Biochemist: The target is peptidyl-tRNA hydrolase: MSNKEAVNTIQAILIMANDQPNPKELVMAGMTVLHQYNPASPNFVGQAEAEEFKKHWDSWIKNNMEQVVYVCNSEEDMEQIEYQANMESIPLSIFGNGEKCLVLGPFSAEDIERVTHELVEGSIQY

The starting antibody Fv, numbered sequentially along each chain, is: VH: QVQLVQSGAEVKKPGSSVKVSCKASGYTFTQAYMNWVRQAPGQGLEYLGIISPHFGIPNYNEKFKGRVTITADKSTSTAYMELSSLRSEDTAVYYCARQPYWTAFNPDRSNVWGQGTMVTVSS VL: DVVMTQSPLSLPVTLGQPASISCRSSQSLLHRNGNTYLYWFQQRPGQSPRRLIYQASNRDSGVPDRFSGSGSGTDFTLKISRVEAEDVGVYYCMQGIEKIHTFGQGTKLEIK

Here is the predicted structure of the unmutated complex.
């Protein structure tokens, strides 16, 4: 019997509507989370946080590492998403010179969509 | 080691403004929020507002909206709080306090306060 | 605004005895994610506030285990199992459910 706690786990990448990120920047943004399990990384989240994060990581791998790119129209909306993600205990990181990208997850799609849904103009599925 | 070092005490006249600085060290300045709190002599703590240094976007307690301005300078890792149209009731110790991200790239999750800045408003 | 109400406001305690401080919020501090955004701070005479408890029941690093937080929804308690001389000061609860935080009035703990 499969575990009742299986969830649809994604990583969300948020970009500004007026930005033109190139594919390398998007790949690098998506990869920022990889350092969170590495104890030697200056970005290591700590042992307790890494153990909690591992559940989401493992679920994400099972969901074929699904990624969604969302478009924000304003920095105010992106800051609101950042704050709500922090309040929801959704893993987040900041990437890019000039802070062009906000990265959420891996985490449940439902919880990510709850914090992004009303503040983004659309999404790009890859 | 995380530290928040605030600017020195100030004596101001009513109707003027004061700008208190809070220099952060020992962590990535853009990966934690900065809070501002004050305490009038013999009284409790009163929250003024918060800033995301990453975006430079503040939010204020409505009681102070229009008089308080909170900013952050990423290049110097320094947050500022400016209070205008000062009154004697604004006499207080002003604190900055770091609010760490839950899961951001921040290996130190401690809540840290500055030493406080006494602002005295008197005629 | 979320109103935070502490009791008692003054708490004289005999050294070595337990102490208990109550905090009530005007609305639930339970977030839909299951976390409770209630914090306890200690302010010793002449010092900056120091966080003791985060998210209702978790002790910060370096906080002695004689301090404990409990409660749910709108009613919270900070307990000190055996009061020591160094515990003298003012204790504040704070809600973090909203971006703009609010504090309780404070409880002054004194050794009698």
């Amino acid at each position: 019997m499969s575990n009742k706690e299986a969830v649809n786990t994604i990583q969300a990448i948020l970009i500004m509507a007026n930005d033109q990120p190139n594919p390398k920047e998007l790949v690098m943004a998506g990869m920022t989370v990889l350092h969170q399990y590495n104890p030697a990384s200056p970005n290591f989240v700590g042992q307790a946080e890494a153990e909690e994060f591992k559940k989401h990581w493992d679920s994400w791998i099972k969901n074929n590492m699904e990624q969604v790119v969302y478009v924000c129209n304003s920095e105010e909306d992106m800051e609101q998403i950042e704050y709500q993600a922090n309040m929801e205990s959704i893993p987040l990181s900041i990437f890019g010179n000039g802070e062009k990208c906000l990265v959420l997850g891996p985490f449940s799609a439902e919880d990510i969509e709850r914090v992004t849904h009303e503040l983004v103009e659309g999404s790009i599925q890859y | 080691q995380v530290q928040l070092v605030q600017s020195g005490a100030e004596v101001k006249k009513p109707g003027s403004s004061v700008k208190v600085s809070c220099k952060a060290s020992g962590y990535t300045f853009t990966q934690a929020y900065m809070n501002w709190v004050r305490q009038a002599p013999g009284q409790g703590l009163e929250y003024l507002g918060i800033i995301s240094p990453h975006f430079g976007i503040p939010n204020y307690n409505e009681k102070f909206k229009g008089r308080v301005t909170i900013t952050a300078d990423k290049s110097t890792s320094t947050a500022y709080m400016e209070l205008s149209s000062l009154r004697s009731e604004d006499t207080a110790v002003y604190y900055c306090a770091r609010q760490p991200y839950w899961t951001a790239f921040n290996p130190d999750r401690s809540n840290v306060w500055g030493q406080g800045t006494m602002v005295t408003v008197s005629s | 605004d979320v109103v935070m109400t502490q009791s008692p406001l003054s708490l004289p305690v005999t050294l070595g005895q337990p102490a208990s401080i109550s905090c009530r919020s005007s609305q639930s501090l339970l977030h839909r994610n299951g976390n409770t955004y209630l914090y306890w701070f200690q302010q010793r005479p002449g010092q900056s506030p120091r966080r003791l408890i985060y998210q209702a029941s978790n002790r910060d690093s370096g906080v002695p285990d004689r301090f404990s937080g409990s409660g749910s929804g709108t009613d919270f308690t900070l307990k000190i199992s055996r009061v020591e001389a160094e515990d003298v000061g003012v204790y504040y609860c704070m809600q973090g459910i909203e971006k703009i935080h609010t504090f309780g009035q404070g409880t002054k703990l004194e050794i009698k």

Structural biologist: Every structure here, and every gain, loss or tie, is computed rather than measured.

Biochemist: Does VH Y101F with VH P107R make the binder stick better?

Structural biologist: Yes, predicted binding improves, and this variant becomes the incumbent. Without its hydroxyl, VH F101 trades a hydrogen bond to target E82 for packing, while staying against N86 and L92. VH P107 only grazed target F44, whereas the longer arginine rests on V45. Either substitution could supply the gain.

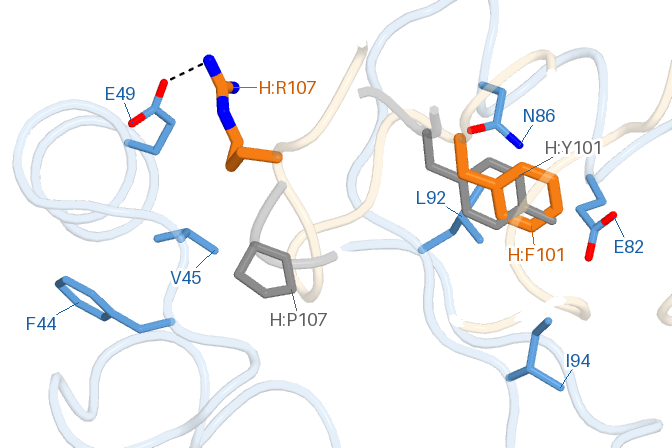
VH Y101F and P107R near target V45, E82, N86 and L92, with old side chains gray, new ones orange and target residues blue. These views use one predicted model apiece and draw its polar contacts as dashes; the discussion ignores those that don't recur across predictions.

Biochemist: Should VL R32G with VL K99V be avoided?

Structural biologist: Yes, predicted binding drops sharply. Glycine gives up the salt bridge from VL R32 to target E88. Valine still touches target Y83 but cannot replace the lysine's salt bridge to E79. Removing both positive charges from this acidic surface probably explains the loss.

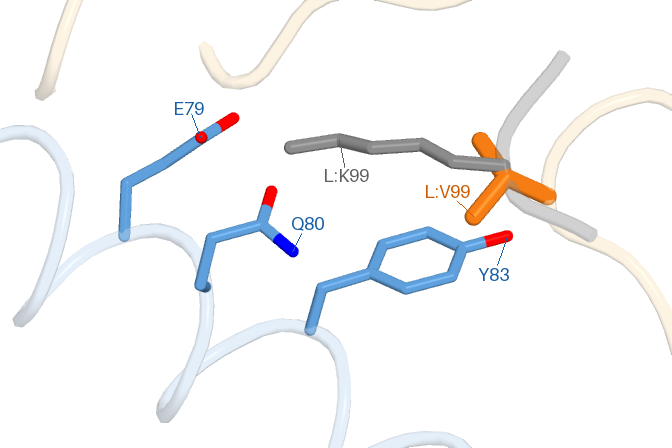
VL K99V beside target E79 and Y83.

Biochemist: Does VL R32Y with VL G96S give better affinity than the incumbent?

Structural biologist: No, modelled affinity is about equal, so the incumbent stays. VL Y32 replaces the salt bridge to target E88 with a hydrogen bond and packing, and no longer puts a positive charge beside target R114. Those effects may cancel. VL position 96 only brushes target M87 either way.

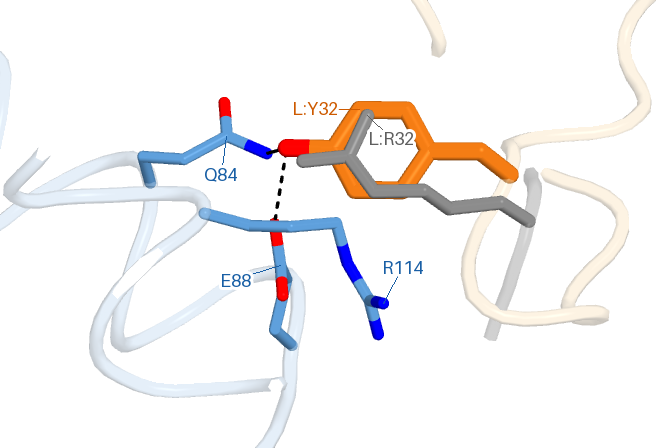
VL R32Y beside target E88 and R114.

Biochemist: Is VH I57N with VL K99Y a gain or a loss?

Structural biologist: A large predicted loss. In the incumbent, VH I57 lies against target E75, E76 and E79, and VL K99 pairs with E79. The variant cannot be placed reliably on the target, so disruption of that patch is only a plausible explanation.

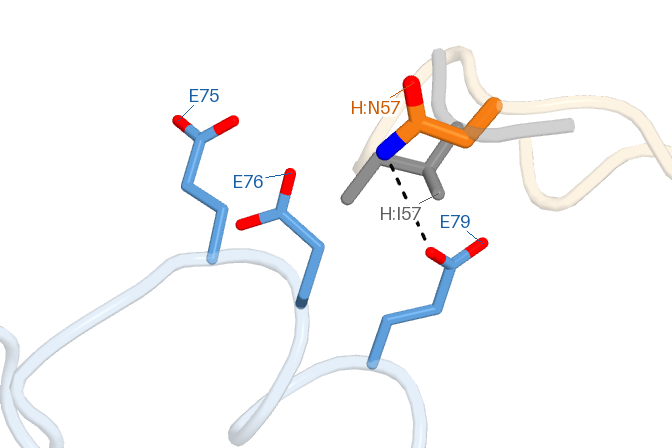
VH I57N with target E75, E76 and E79.

Biochemist: How does VH Y33P with VH F55Y look for binding?

Structural biologist: Poor; computed binding deteriorates greatly, and no dependable binding geometry emerges. VH Y33 normally hydrogen-bonds to target E82 and the Y83 backbone, while VH F55 covers target E75, M78, E79 and E82. Proline cannot supply those bonds and may distort the loop, though the added hydroxyl could also contribute.

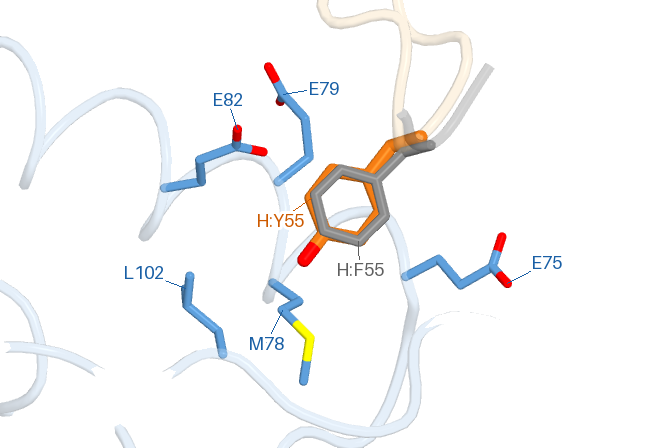
VH F55Y with target E75, M78, E79 and E82.

Biochemist: Would I regret ordering VH H54I with VH F105S?

Structural biologist: Probably; predicted binding gets worse. VH I54 still meets target I94 and E99, but lacks the histidine's hydrogen bonds to E82 and the E99 backbone. VH S105 abandons the ring's packing against target T32, Q36 and S93, and merely skims F44 and V45. Either loss could matter.

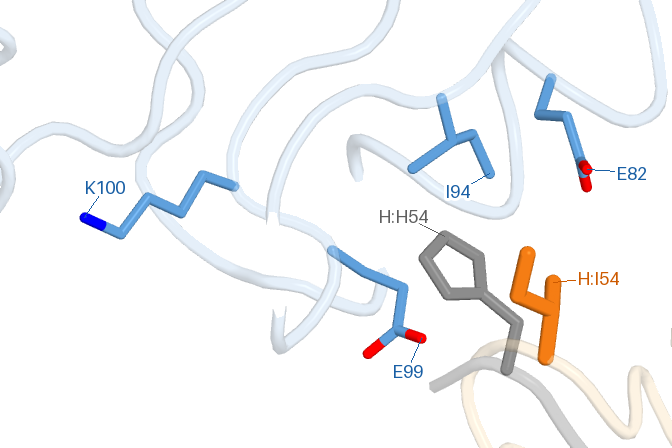
VH H54I near target E82, I94 and E99.

Biochemist: Does VH T30I with VH I57L tighten binding?

Structural biologist: No, predicted binding stays roughly where it was. VH I30 turns a glancing contact with target I94 and E99 into packing, without evident benefit. VH L57 covers target E75, E76 and E79 as isoleucine does, which fits a conservative exchange. Neither is kept.

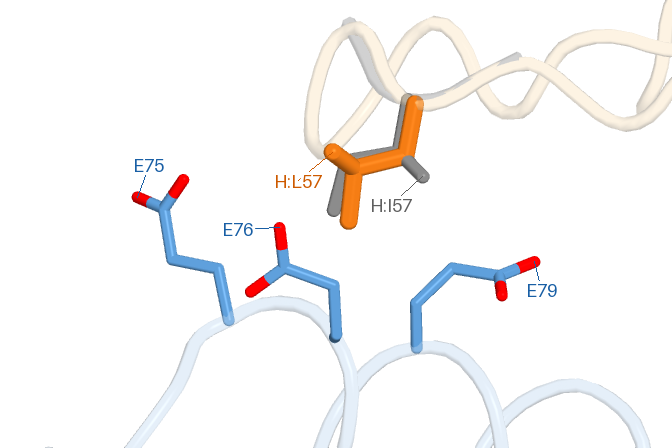
VH I57L beside target E75, E76 and E79.

Biochemist: Should I steer clear of VH F55V with VH I57K?

Structural biologist: Yes, modelled binding drops. VH V55 no longer reaches target M78 or E82. VH K57 loses target E75 and forms no salt bridge despite its acidic neighbours, and VH Q99 loses its hydrogen bond to target Y83. This patch seems to value coverage more than added charge.

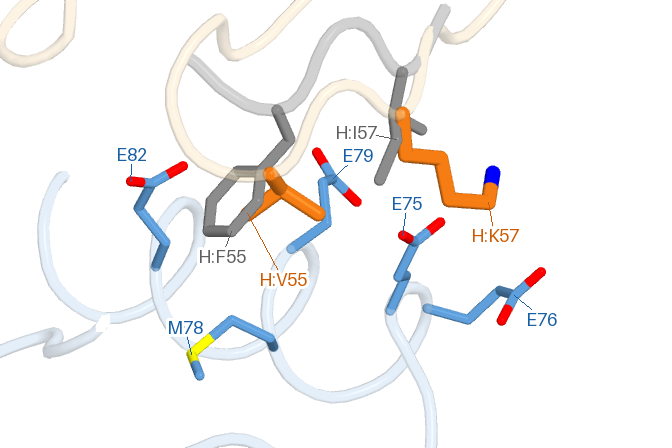
VH F55V and I57K with target E75, E76, M78, E79 and E82.

Biochemist: Does VH Y33T with VL I97F beat the incumbent's affinity?

Structural biologist: No, expected affinity is poorer. VH T33 has no lasting target contact, forfeiting the tyrosine's hydrogen bonds to target E82 and Y83. VL F97 settles against target M87, which isoleucine hardly reached, and its backbone bonds to Y83. That apparently cannot make up for the missing tyrosine.

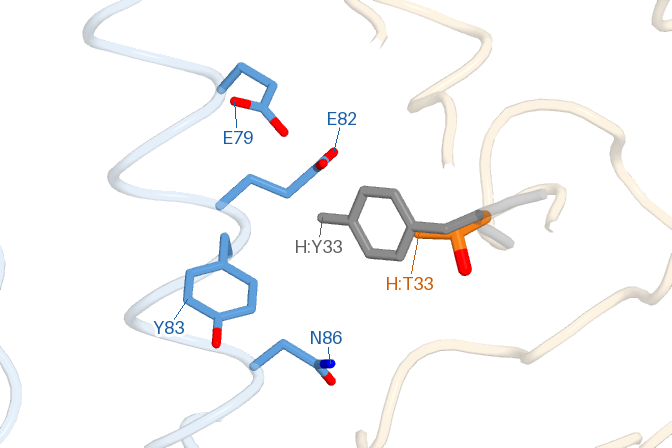
VH Y33T near target E82, Y83 and N86.

Biochemist: Would you call VH S52M with VH F55V a gain or a loss?

Structural biologist: A heavy loss, by prediction. VH S52 and F55 both lie against target E79 in the incumbent. Methionine may crowd that helix while valine covers less of it, but the modelled complex is too uncertain to show this.

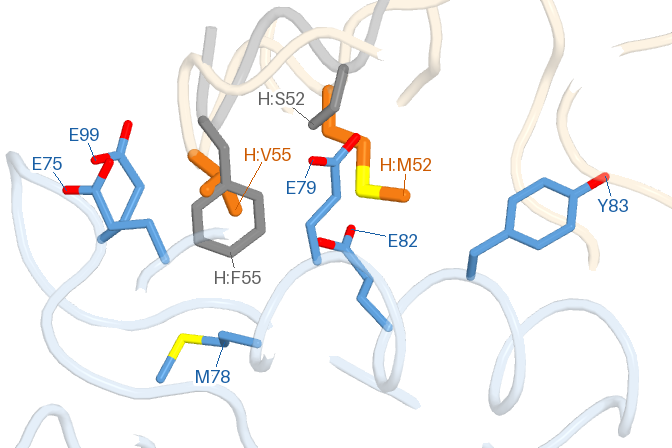
VH S52M and F55V with target M78, E79 and E82.

Biochemist: How does VH F105N with VL H31N look?

Structural biologist: Unremarkable, with computed binding unchanged. VH position 105 leaves target T32, Q36 and S93 for N43 and F44, while VL position 31 exchanges packing against target E88 for a hydrogen bond. The new contacts seem worth about as much as the old, and the incumbent stands.

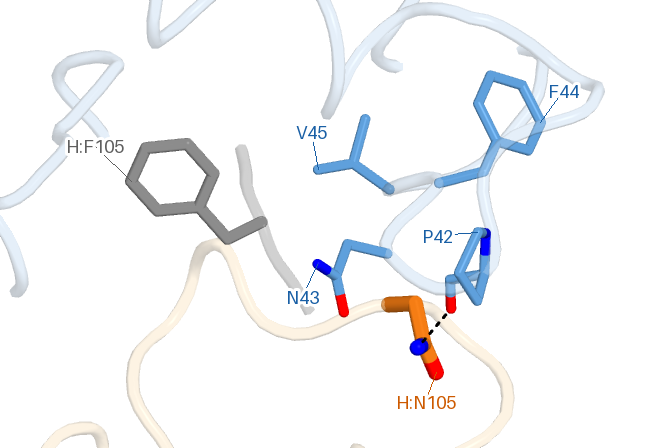
VH F105N near target N43 and F44, with the old binder laid onto the new pose.

Biochemist: Is VH W102N with VL H31Y something I'd regret ordering?

Structural biologist: No, predicted binding improves, and both join the incumbent. VH N102 gives up the tryptophan's contacts with target S89 and I90, but keeps its backbone bond to N86, adding packing there and a bond to the N86 backbone. Where VL H31 simply leaned on target E88, tyrosine also hydrogen-bonds to it and reaches M87. Both seem to suit this helix end, although VH Y33 and Q99 lose their bonds to target Y83. Neither substitution can be credited alone.

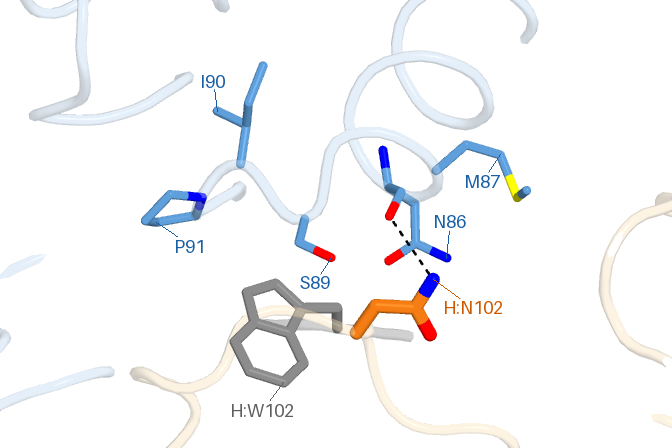
VH W102N beside target N86, S89 and I90.

Biochemist: Does VH D108T with VH R109K make it stick better?

Structural biologist: No, modelled binding holds about level, and neither is adopted. VH position 108 makes no persistent target contact in either form. VH K109 loses the arginine's salt bridge to target E49, suggesting that this pairing contributes little.

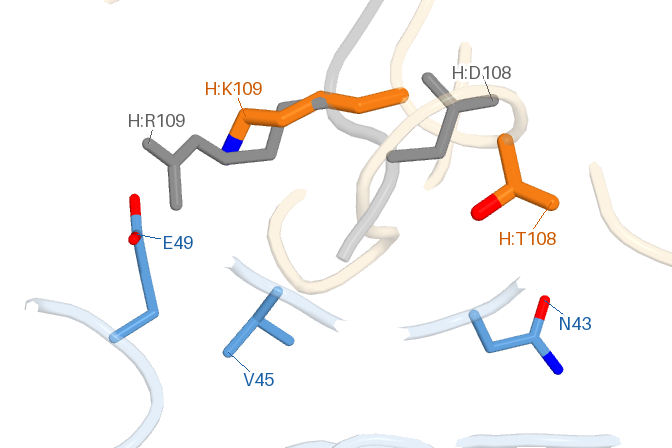
VH D108T and R109K near target N43, V45 and E49.

Biochemist: Should VH H54S with VH I57V be avoided?

Structural biologist: No, the pair boosts predicted binding and is carried forward. VH S54 stays against target I94 but drops the histidine's contacts with E99. VH V57 touches target E75 as well as E76 and E79, and VH Y33 regains its bond to the target Y83 backbone. Smaller side chains may let the loop seat better. This also cautions against blaming the earlier VH H54I variant on lost hydrogen bonds alone.

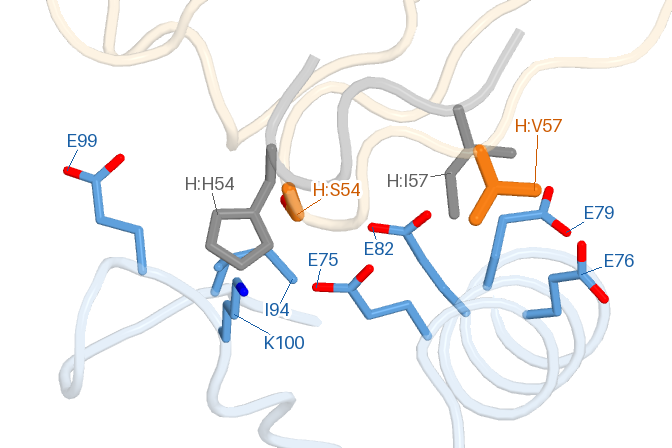
VH H54S and I57V with target E75, E76, E79, I94 and E99.

Biochemist: Does VH S52H with VL N33H improve on the incumbent's affinity?

Structural biologist: No, computed affinity is far poorer. VH H52 loses the serine's hydrogen bond to target E82 and lies against I94 instead. VL H33 exchanges bonds to the target M87 and E88 backbone for bonds to the E88 and D111 side chains. The bulkier rings may upset a close fit, since VH Y33 also loses its bond to target Y83.

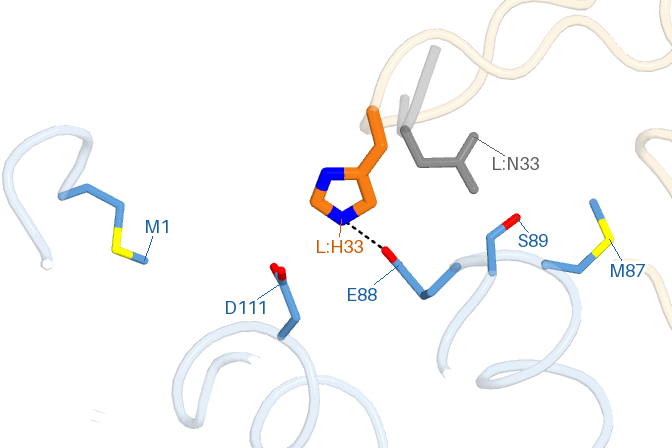
VL N33H near target M87, E88 and D111.

Biochemist: Is VH S52T with VH F105V a gain or a loss?

Structural biologist: Seemingly neither; the prediction is a wash. VH T52 touches target E79 instead of bonding to E82. VH F105 now sits among target Y37, F44, F53 and P91, of which valine retains only Y37. New hydrogen bonds, from VH N59 to target E79 and VL N33 to target S89, may compensate.

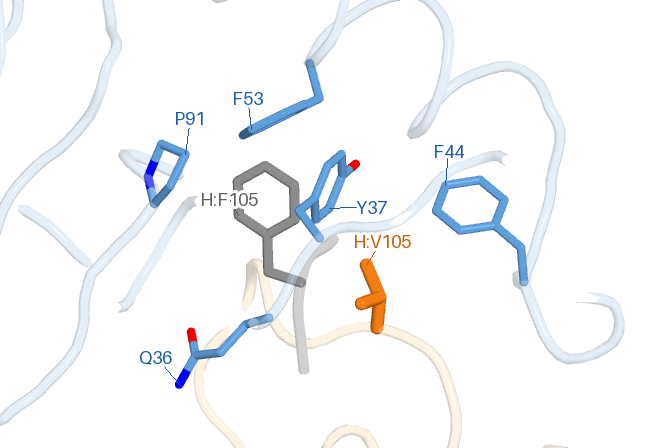
VH F105V with target Y37, F44, F53 and P91.

Biochemist: How does VL R32S with VL K99R look for binding?

Structural biologist: Essentially unchanged in the prediction, so the incumbent remains. VL R99 preserves the salt bridge to target E79 and the contacts with Y83. VL S32 loses the bridge to target E88, but also the like charge near R114. Set beside VL R32G with K99V, this suggests that VL position 99 holds the more important charge.

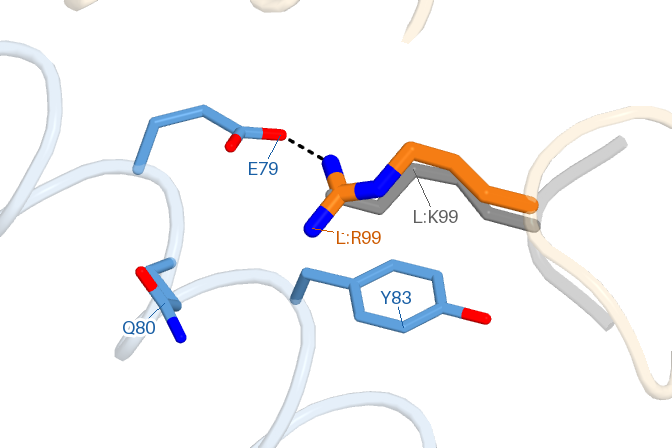
VL K99R beside target E79 and Y83.

Biochemist: Which design comes out best overall?

Structural biologist: The one carrying VH H54S, I57V, Y101F, W102N and P107R with VL H31Y. Its interface is confidently modelled, and its predicted binding is far better than the start's: VH: QVQLVQSGAEVKKPGSSVKVSCKASGYTFTQAYMNWVRQAPGQGLEYLGIISPSFGVPNYNEKFKGRVTITADKSTSTAYMELSSLRSEDTAVYYCARQPFNTAFNRDRSNVWGQGTMVTVSS VL: DVVMTQSPLSLPVTLGQPASISCRSSQSLLYRNGNTYLYWFQQRPGQSPRRLIYQASNRDSGVPDRFSGSGSGTDFTLKISRVEAEDVGVYYCMQGIEKIHTFGQGTKLEIK

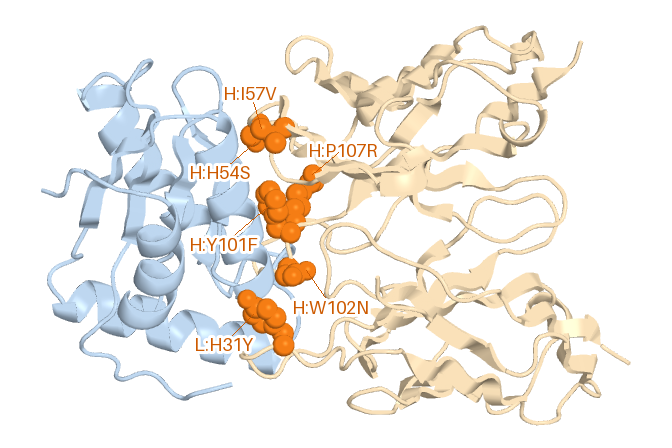
The whole final complex, with the target pale blue, the binder pale orange and side chains that differ from the start as orange spheres.

Biochemist: What does this target want from a binder?

Structural biologist: The predictions favor a close fit along the acidic target helix from E75 to E88, although paired substitutions make each preference an inference. Aromatic side chains carry much of it: VH F55 over target M78 and E82, VH Y33 bonding to the target Y83 backbone, VH F101 against target E82 and L92, and VL Y31 and Y37 at target M87. Around VH F55, they favor compact residues: serine or threonine at VH 52, serine at 54 and an aliphatic side chain such as valine at 57. VH N102 and VL N33 offer amides to the target backbone from N86 to E88, and VL 99 is best kept as lysine or arginine, facing target E79.

VL 32 and VH 30, 105, 108 and 109 appear more tolerant. The predictions argue against bulk at VH 52, losing the rings at VH 33 or 55, asparagine or lysine at VH 57, and removing the positive charge at VL 99.